# Interface chemistry of a minibinder against a Stenotrophomonas DUF4148 protein

The site on the DUF4148 domain-containing protein from Stenotrophomonas posed a problem of mixed chemistry. Aromatic and aliphatic side chains lay among glutamines, histidines and glutamates, so a binder had to cover nonpolar surface without leaving buried polar groups unpaired. All structures here were predicted, and every binding outcome was computed from their interfaces rather than measured.

Target sequence: MRNINMRYFMTKLVITSALLIGSGSAVAQGGGAAQFGALGGTHAGNALACGATPEQAAKLRASHKAQAKTVFGAEAGFDQAYDTAEAQTQKKITDAWKKGQYKPTSEVCSELMKQVRS

Starting 80-residue binder: QDFIDFLKNFVKFFEKSPDPDYVLSSHKLFILQLDDPIIKKLAKMLLDFLEEKKDKRKDPEFEEEAEKFIEKLEELMKKA

Structure prediction before any mutation:
């Protein structure tokens, strides 16, 4: 029964995380910082749930942020919006995983672990 | 709206990035992490469009073609 309440958990989380942050909503609609921060936090949260070390998750986050910054880094408040969305999204995933409410699929884990080992 | 805005920002990321292969791999991982089959299919359609246009991403027509493609995805999403 608890799994039914988590239907489409990942889609809702990744796409709506910028709205759930609660401030700077105009930045979230007009810029990529919060959106790609949420995506970066998703990668790291899933990687941790897949068995990645904190160091491997940090590498994923740093690589994703650096790439997003090449395109969106000139936006006012990029670092703050990105880092806030990244941290909140990662925490929501790891909290749900620790509570037994969410687990990434084996396909997601396989791809993420390839990226942390490369 | 939020999903469509996300796709628009992936197009911008793809167009402006010095490393479009990274952007494509990031989009593939985005698709894999989605669990709504309708949203996943729409994101996959954009991936296919970007892969087809990879060598043409700097052409003057690219932005308009991508904008029209996303409008089609938005229409499909409203019908679903």
């Amino acid at each position: 029964m608890r799994n039914i309440n988590m239907r489409y958990f990942m889609t809702k989380l990744v796409i709506t995380s910028a709205l759930l942050i609660g401030s700077g909503s105009a930045v979230a609609q007009g810029g990529g910082a919060a959106q790609f921060g949420a995506l970066g936090g998703t990668h790291a949260g899933n990687a941790l749930a897949c068995g990645a070390t904190p160091e491997q998750a940090a590498k994923l986050r740093a690589s994703h942020k650096a790439q997003a910054k090449t395109v969106f880094g000139a936006e006012a408040g990029f670092d703050q919006a990105y880092d806030t969305a990244e941290a909140q999204t990662q925490k929501k995933i790891t909290d749900a995983w620790k509570k037994g409410q969410y687990k990434p699929t084996s396909e997601v884990c396989s791809e993420l672990m390839k990226q942390v080992r490369s | 709206q939020d999903f469509i805005d996300f796709l628009k920002n992936f197009v911008k990321f793809f167009e402006k990035s010095p490393d479009p292969d990274y952007v494509l791999s990031s989009h593939k991982l985005f698709i894999l992490q989605l669990d709504d089959p309708i949203i996943k299919k729409l994101a996959k359609m954009l991936l296919d469009f970007l892969e087809e246009k990879k060598d043409k991403r700097k052409d003057p027509e690219f932005e308009e073609e991508a904008e029209k493609f996303i409008e089609k995805l938005e229409e499909l999403m409203k019908k679903a």

Initially, binder helix 1 lay against target F36, L39, V71 and F72, helix 2 crossed target H43, and the following loop met the target around T11. Mutations always refer to the binder. Each trial was made on the baseline, the best design so far, which changed only where stated.

## Trial 1. K16M/L32R

Binder K16 in helix 1 had touched target V71, and L32 in helix 2 had rested against target E107 and E111. Given K16M/L32R, the binder was predicted to bind far worse. M16 retained its partner, but R32 contacted target V108 instead of the glutamates, and the pose shifted. Arginine apparently gave up leucine's packing without earning a salt bridge, although its effect was not isolated.

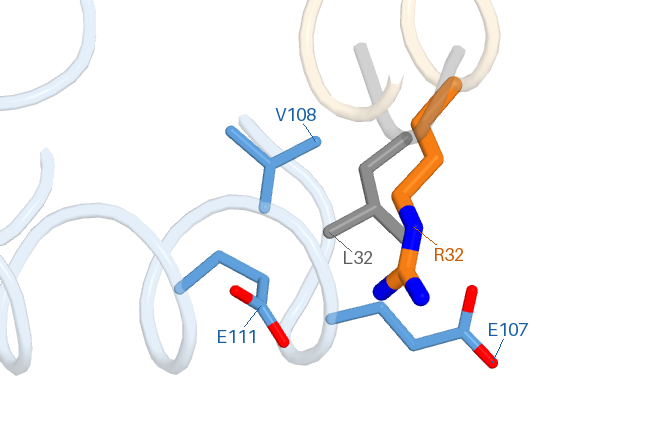
L32R, with the old side chain in gray, the new one in orange, and target E107, V108 and E111 in blue. Throughout, dashed lines are the polar contacts of just the one model drawn; a bond that most other predictions lack is treated as absent in the text.

## Trial 2. F3P/Y22E

Binder F3 in helix 1 had contacted target I15, while Y22 in helix 2 lay against target H64 and Q67. The modeled complex suggested that F3P/Y22E greatly loosened binding. P3 had no stable partner, and E22 hydrogen-bonded to target S63 and Q67 but left H64. The new bonds probably could not replace the lost aromatic packing.

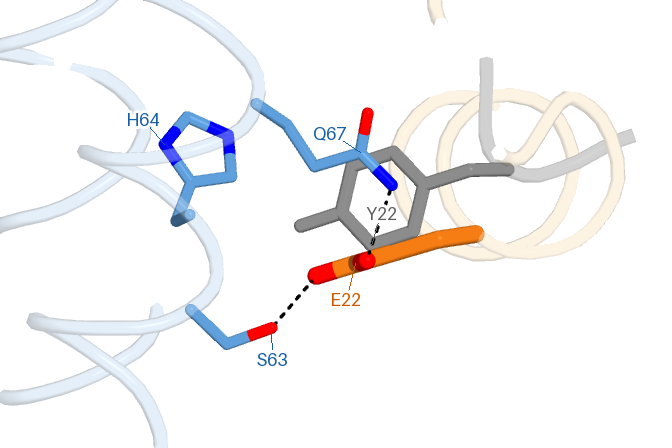
Y22E beside target S63, H64 and Q67.

## Trial 3. D5E/Y22Q

Binder D5 in helix 1 had only grazed target Q35, whereas Y22 spanned target H64 and Q67. The predicted effect of D5E/Y22Q on binding was negative. E5 remained peripheral, and Q22 kept only target Q67. Since a neutral replacement also lost target H64, the tyrosine ring itself may have mattered.

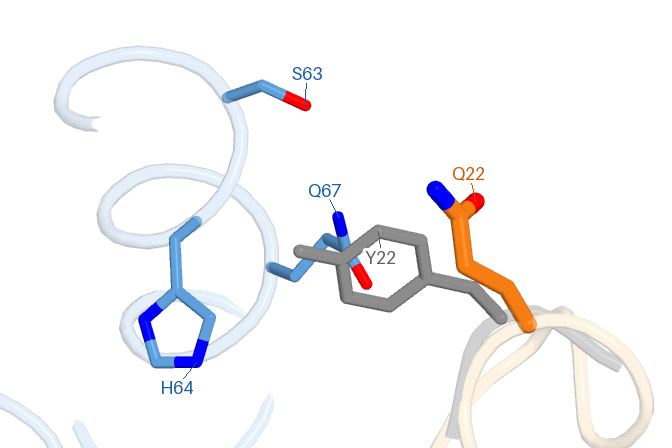
Y22Q with target S63, H64 and Q67.

## Trial 4. F3W/L29N

Binder F3 had met target I15, and L29 in helix 2 sat among target H43, E111, L112 and Q115. Under F3W/L29N, computed affinity fell sharply. W3 found no lasting contact, and N29 retained only target L112. A polar amide, costly to strip of water, was plausibly a poor substitute for leucine, though the bulkier tryptophan may have contributed.

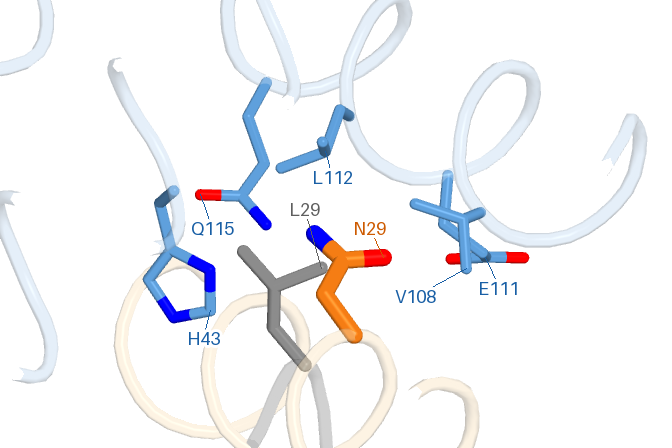
L29N among target H43, V108, E111, L112 and Q115.

## Trial 5. D5N/F30M

Binder D5 had brushed target Q35, and F30 in helix 2 had contacted target V14 and L39. There was reason to expect that D5N/F30M made binding stronger, and it became the baseline. N5 stayed marginal, while M30 kept only target L39. The contacts did not explain the gain; a more flexible side chain or the removal of a negative charge might have helped.

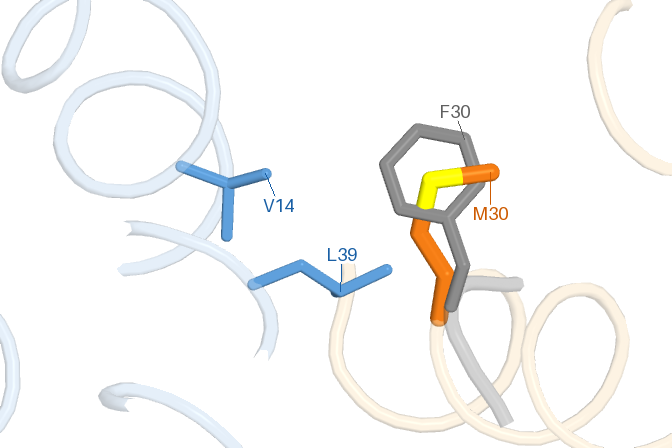
F30M beside target V14 and L39.

## Trial 6. F13L/I39K

Binder F13 in helix 1 had nestled among target F36, Q67, A68, V71 and F72, and I39 in helix 3 touched target T11. With F13L/I39K, the binder was expected to bind much less well. L13 reached only target F36 and V71, and K39 had no consistent partner. Leucine probably underfilled this largely nonpolar pocket, with the lost helix 3 contact a possible further cost.

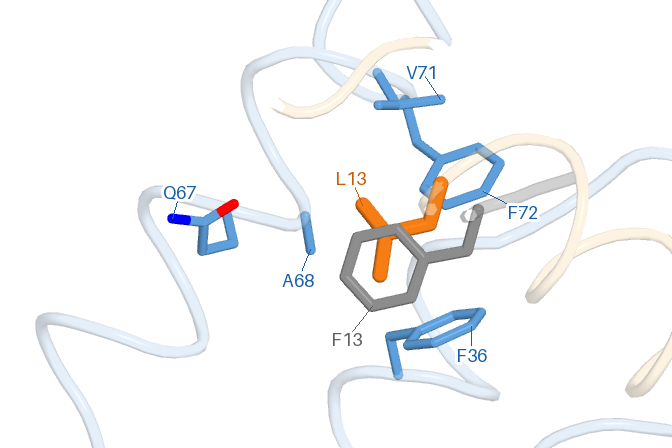
F13L among target F36, Q67, A68, V71 and F72.

## Trial 7. D2P/S25K

Binder D2, at the start of helix 1, had lightly touched target I15 and Q35, and S25 in helix 2 scarcely reached target Q115. The model suggested that D2P/S25K tightened binding, and both mutations were carried forward. P2 now rested on target L19, and K25 on target Q115. Either could have helped, since proline is well tolerated in a helix's first turn and lysine reaches farther than serine.

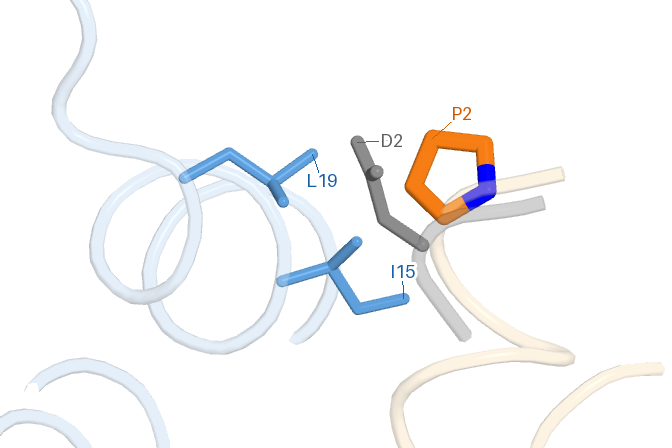
D2P near target I15 and L19.

## Trial 8. F10I/D35E

Binder F10 in helix 1 had contacted target F36 and L39, while loop residue D35 hydrogen-bonded to the target backbone from F9 to T11. The computed effect of F10I/D35E on binding was roughly neutral, and the baseline stood. In a shifted pose, I10 made only glancing contact, and E35 bonded to the target backbone from V14 to T16. This alternative anchorage for the carboxylate may have offset the lost packing.

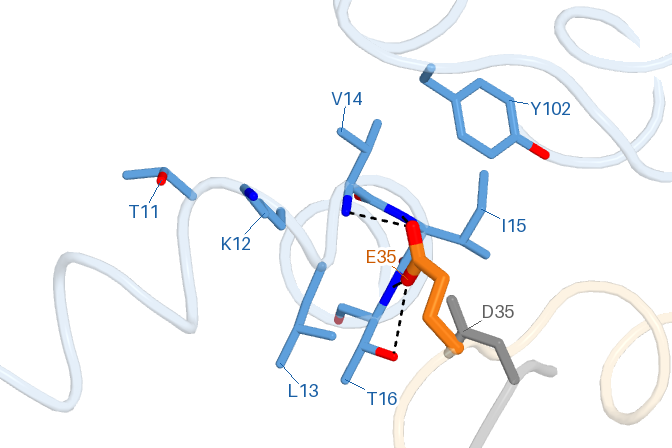
D35E with target residues T11 through T16 and Y102.

## Trial 9. F10M/Q33S

Binder F10 had lain against target F36 and L39. Binder Q33, ending helix 2, had touched target T42 and V108 and hydrogen-bonded to H43 and N46. Under F10M/Q33S, predicted affinity went up, giving a new baseline. M10 kept target F36, and S33 kept the bond to target N46. The pose shifted, bringing binder F3 to target L20, binder F6 to target L19 and F36, and binder D35 to the target backbone from V14 to T16. The smaller side chains may together have allowed better seating.

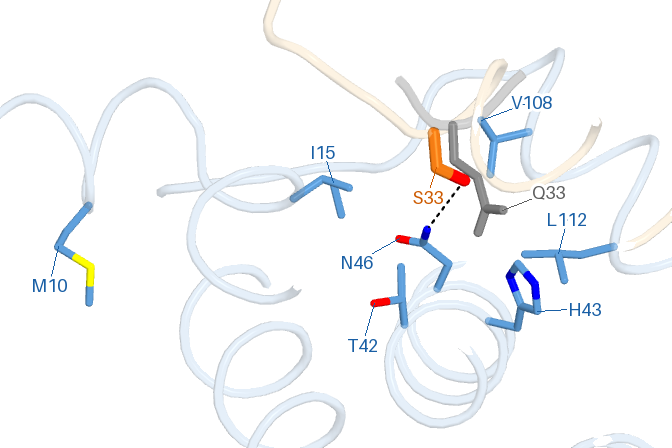
Q33S with nearby target residues including T42, H43, N46 and V108.

## Trial 10. S33H/D35V

Binder S33 had hydrogen-bonded to target N46, and D35 to the target backbone from V14 to T16 and the T16 side chain. Given S33H/D35V, the binder was predicted to bind far more weakly. H33 contacted target I15, T16, T42 and V108, while V35 lay against target F9, K12 and L13. Valine's side chain cannot accept hydrogen bonds, so losing the loop's anchor was a likely cause, alongside the lost bond to target N46.

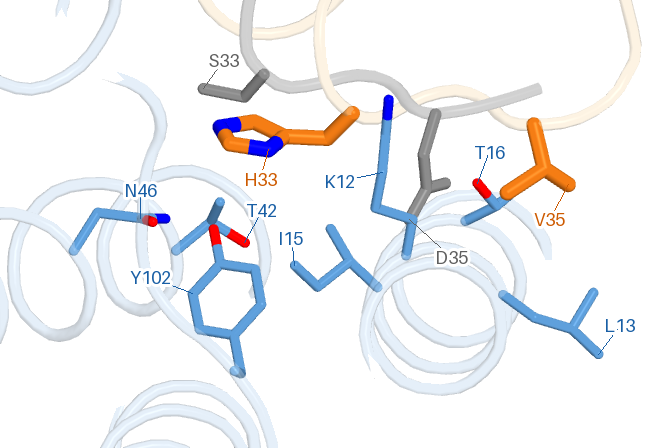
S33H/D35V with target residues including K12, L13, I15, T16, T42 and N46.

## Trial 11. P18Y/M30I

Binder P18, in the loop after helix 1, had touched target T70, and M30 had met target L19 and L39. The modeled complex indicated much looser binding for P18Y/M30I. Y18 added a hydrogen bond to target Q67 and I30 added target H43, but binder F3 lost target L20, and binder F6 lost target L19 and Q35. Removing the rigid proline or introducing a branched side chain may have unseated helix 1.

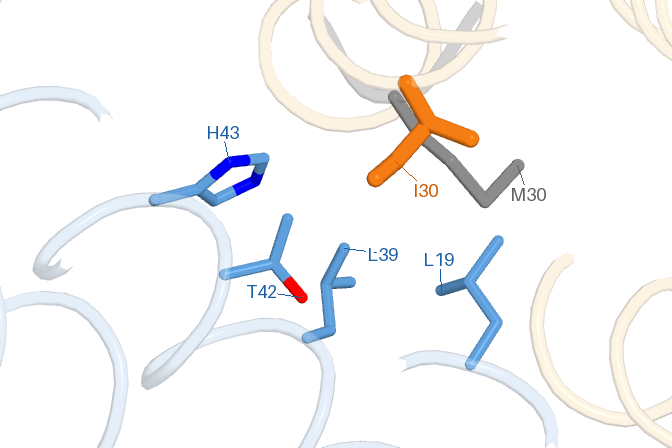
M30I among target L19, L39, T42 and H43.

## Trial 12. D19H/L29V

Binder loop residue D19 had skimmed target Q67, and L29 had contacted target H43, E111 and L112. The predicted effect of D19H/L29V was about neutral, and neither mutation was kept. H19 settled against target Q67, while V29 retained target H43 and L112. A smaller nonpolar residue seemed adequate here, unless the histidine masked a loss.

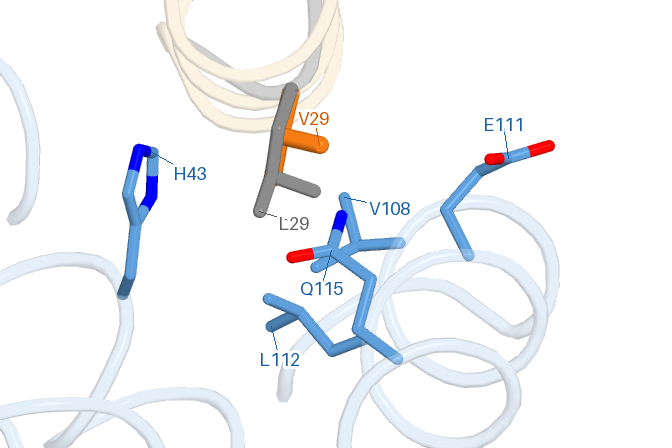
L29V among target H43, V108, E111, L112 and Q115.

## Trial 13. P2K/F13I

Binder P2 had made only faint contact with target Q35, while F13 occupied the pocket of target F36, Q67, A68, V71 and F72. Under P2K/F13I, modeled affinity dropped steeply. The pose changed, with K2 reaching target L20 and I13 trading target Q67, A68 and V71 for G31, G32 and Q35. As with leucine, an aliphatic side chain appeared unable to replace the ring.

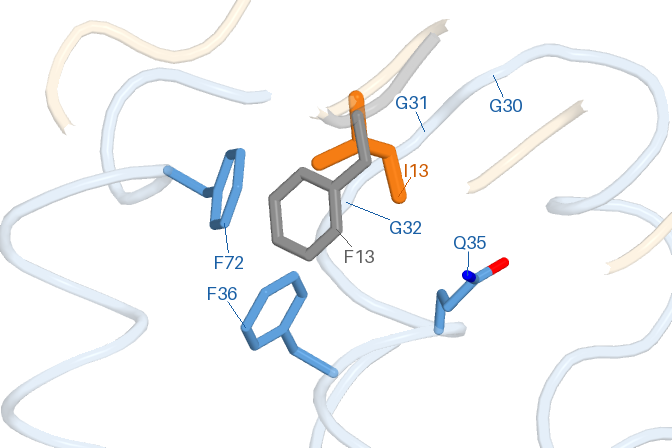
F13I, with the old binder overlaid on the new pose, beside target G30, G31, G32, Q35, F36 and F72.

## Trial 14. M10I/L34F

Binder M10 had rested on target F36, and loop residue L34 had grazed target I15, T16 and L19. There was reason to expect much weaker binding from M10I/L34F. I10 kept its partner and F34 pressed against target I15 and L19, but binder F6 and M30 both lost target L19. The new ring may have displaced them. Isoleucine had been tolerated at position 10 in trial 8, though in a different background.

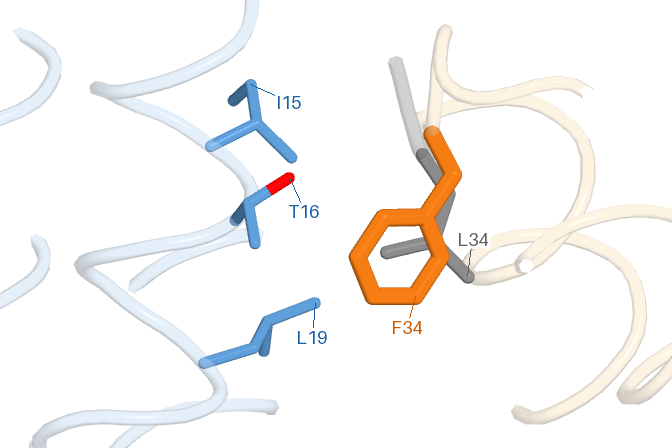
L34F beside target I15, T16 and L19.

## Trial 15. N9D/Y22S

Binder N9 in helix 1 had hydrogen-bonded to target Q35 and touched F36. Binder Y22 had lain across target H64 and Q67, bonding to the H64 backbone. With N9D/Y22S, the binder was expected to bind far worse. D9 preserved the asparagine's contacts, whereas S22 offered only a hydrogen bond to target Q67. The missing ring was again a plausible cause, although a charge beside target F36 could also have been costly.

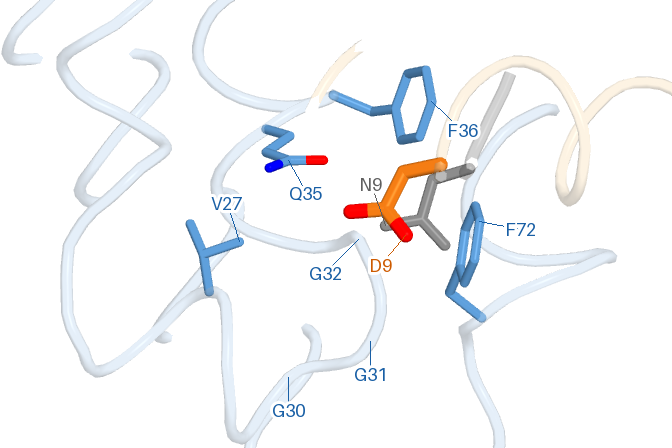
N9D with target residues including G32, Q35, F36 and F72.

## Trial 16. P2E/F6I

Binder P2 had hardly reached target Q35, while F6 in helix 1 bridged target L19, Q35, F36 and L39. The modeled complex suggested that P2E/F6I loosened binding. E2 only brushed target L20, and I6 engaged target Q35 alone. Isoleucine probably lacked the reach to span the nonpolar patch.

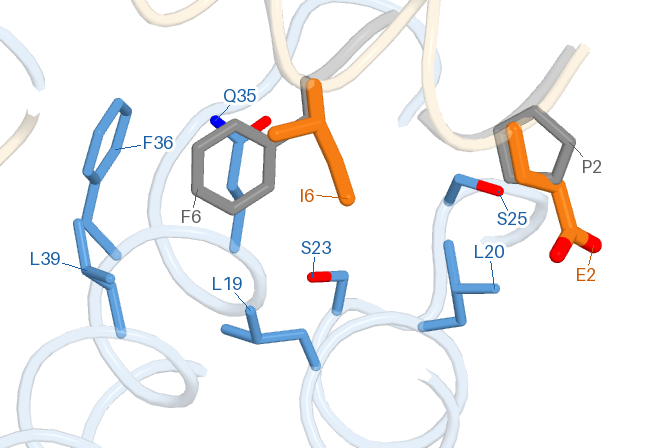
P2E/F6I with target residues including L19, L20, Q35, F36 and L39.

## Trial 17. N9L/I38D

Binder N9 had bonded to target Q35 and contacted F36, and I38 in helix 3 had just touched target R2. The computed effect of N9L/I38D was essentially neutral, leaving the baseline unchanged. L9 lay against target G32, Q35 and F36, and D38 had no persistent partner. Nonpolar packing may have compensated for the lost hydrogen bond, while position 38 seemed peripheral.

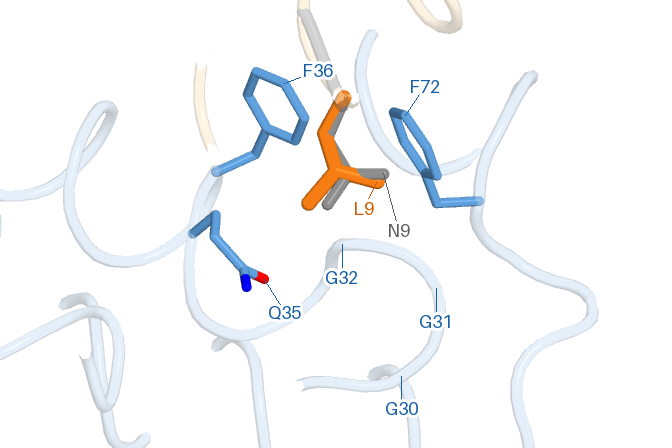
N9L beside target G30, G31, G32, Q35, F36 and F72.

## Trial 18. F6I/L29S

Binder F6 had covered target L19, Q35, F36 and L39, and L29 had met target H43, E111 and L112. Under F6I/L29S, predicted affinity went down. I6 contacted target S23 and Q35, and S29 hydrogen-bonded to target Q115, while the side chain of binder S26 lost its bonds to target H43 and H64. Both mutations surrendered nonpolar packing, so either could have been responsible.

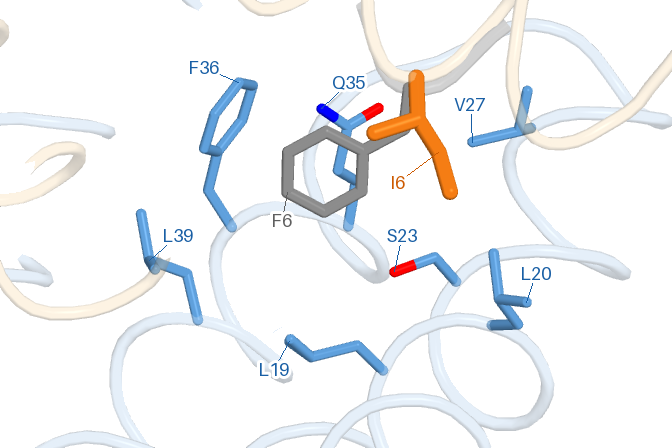
F6I with target residues including L19, S23, Q35, F36 and L39.

## The resulting design and the target's preferences

The best design was that of trial 9, carrying D2P/D5N/F10M/S25K/F30M/Q33S. It was predicted to bind far better than the start, and its interface was modeled with confidence.

Final sequence: QPFINFLKNMVKFFEKSPDPDYVLKSHKLMILSLDDPIIKKLAKMLLDFLEEKKDKRKDPEFEEEAEKFIEKLEELMKKA

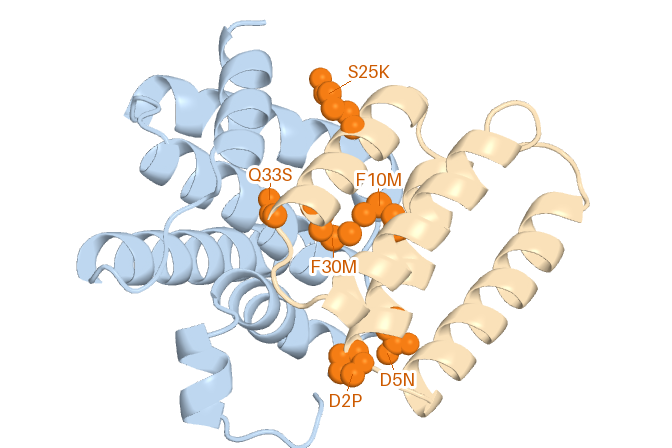
The final complex, with the target in pale blue, the binder in pale orange and side chains that differ from the start as orange spheres.

Because mutations came in pairs, preferences at single positions remained inferences. The predictions favored an aromatic core: binder F6 across target L19, F36 and L39, binder F13 among target F36, V71 and F72, and binder Y22 against target H64 and Q67. Around it they favored phenylalanine at binder position 3, leucine or valine at 29, and flexible methionines at 10 and 30. Proline at 2, asparagine at 5 and lysine at 25 accompanied gains at the rim.

The favored polar anchors were a carboxylate at binder position 35 facing the target backbone and a small serine at 33 beside target N46. Binder S26 also bonded to target H43 and H64 but was never varied. The predictions disfavored replacing the core rings, placing polar residues at 29, removing the acid at 35, and adding a ring at 33 or 34. New hydrogen bonds, particularly to target Q67, repeatedly failed to rescue predicted binding when established packing was lost.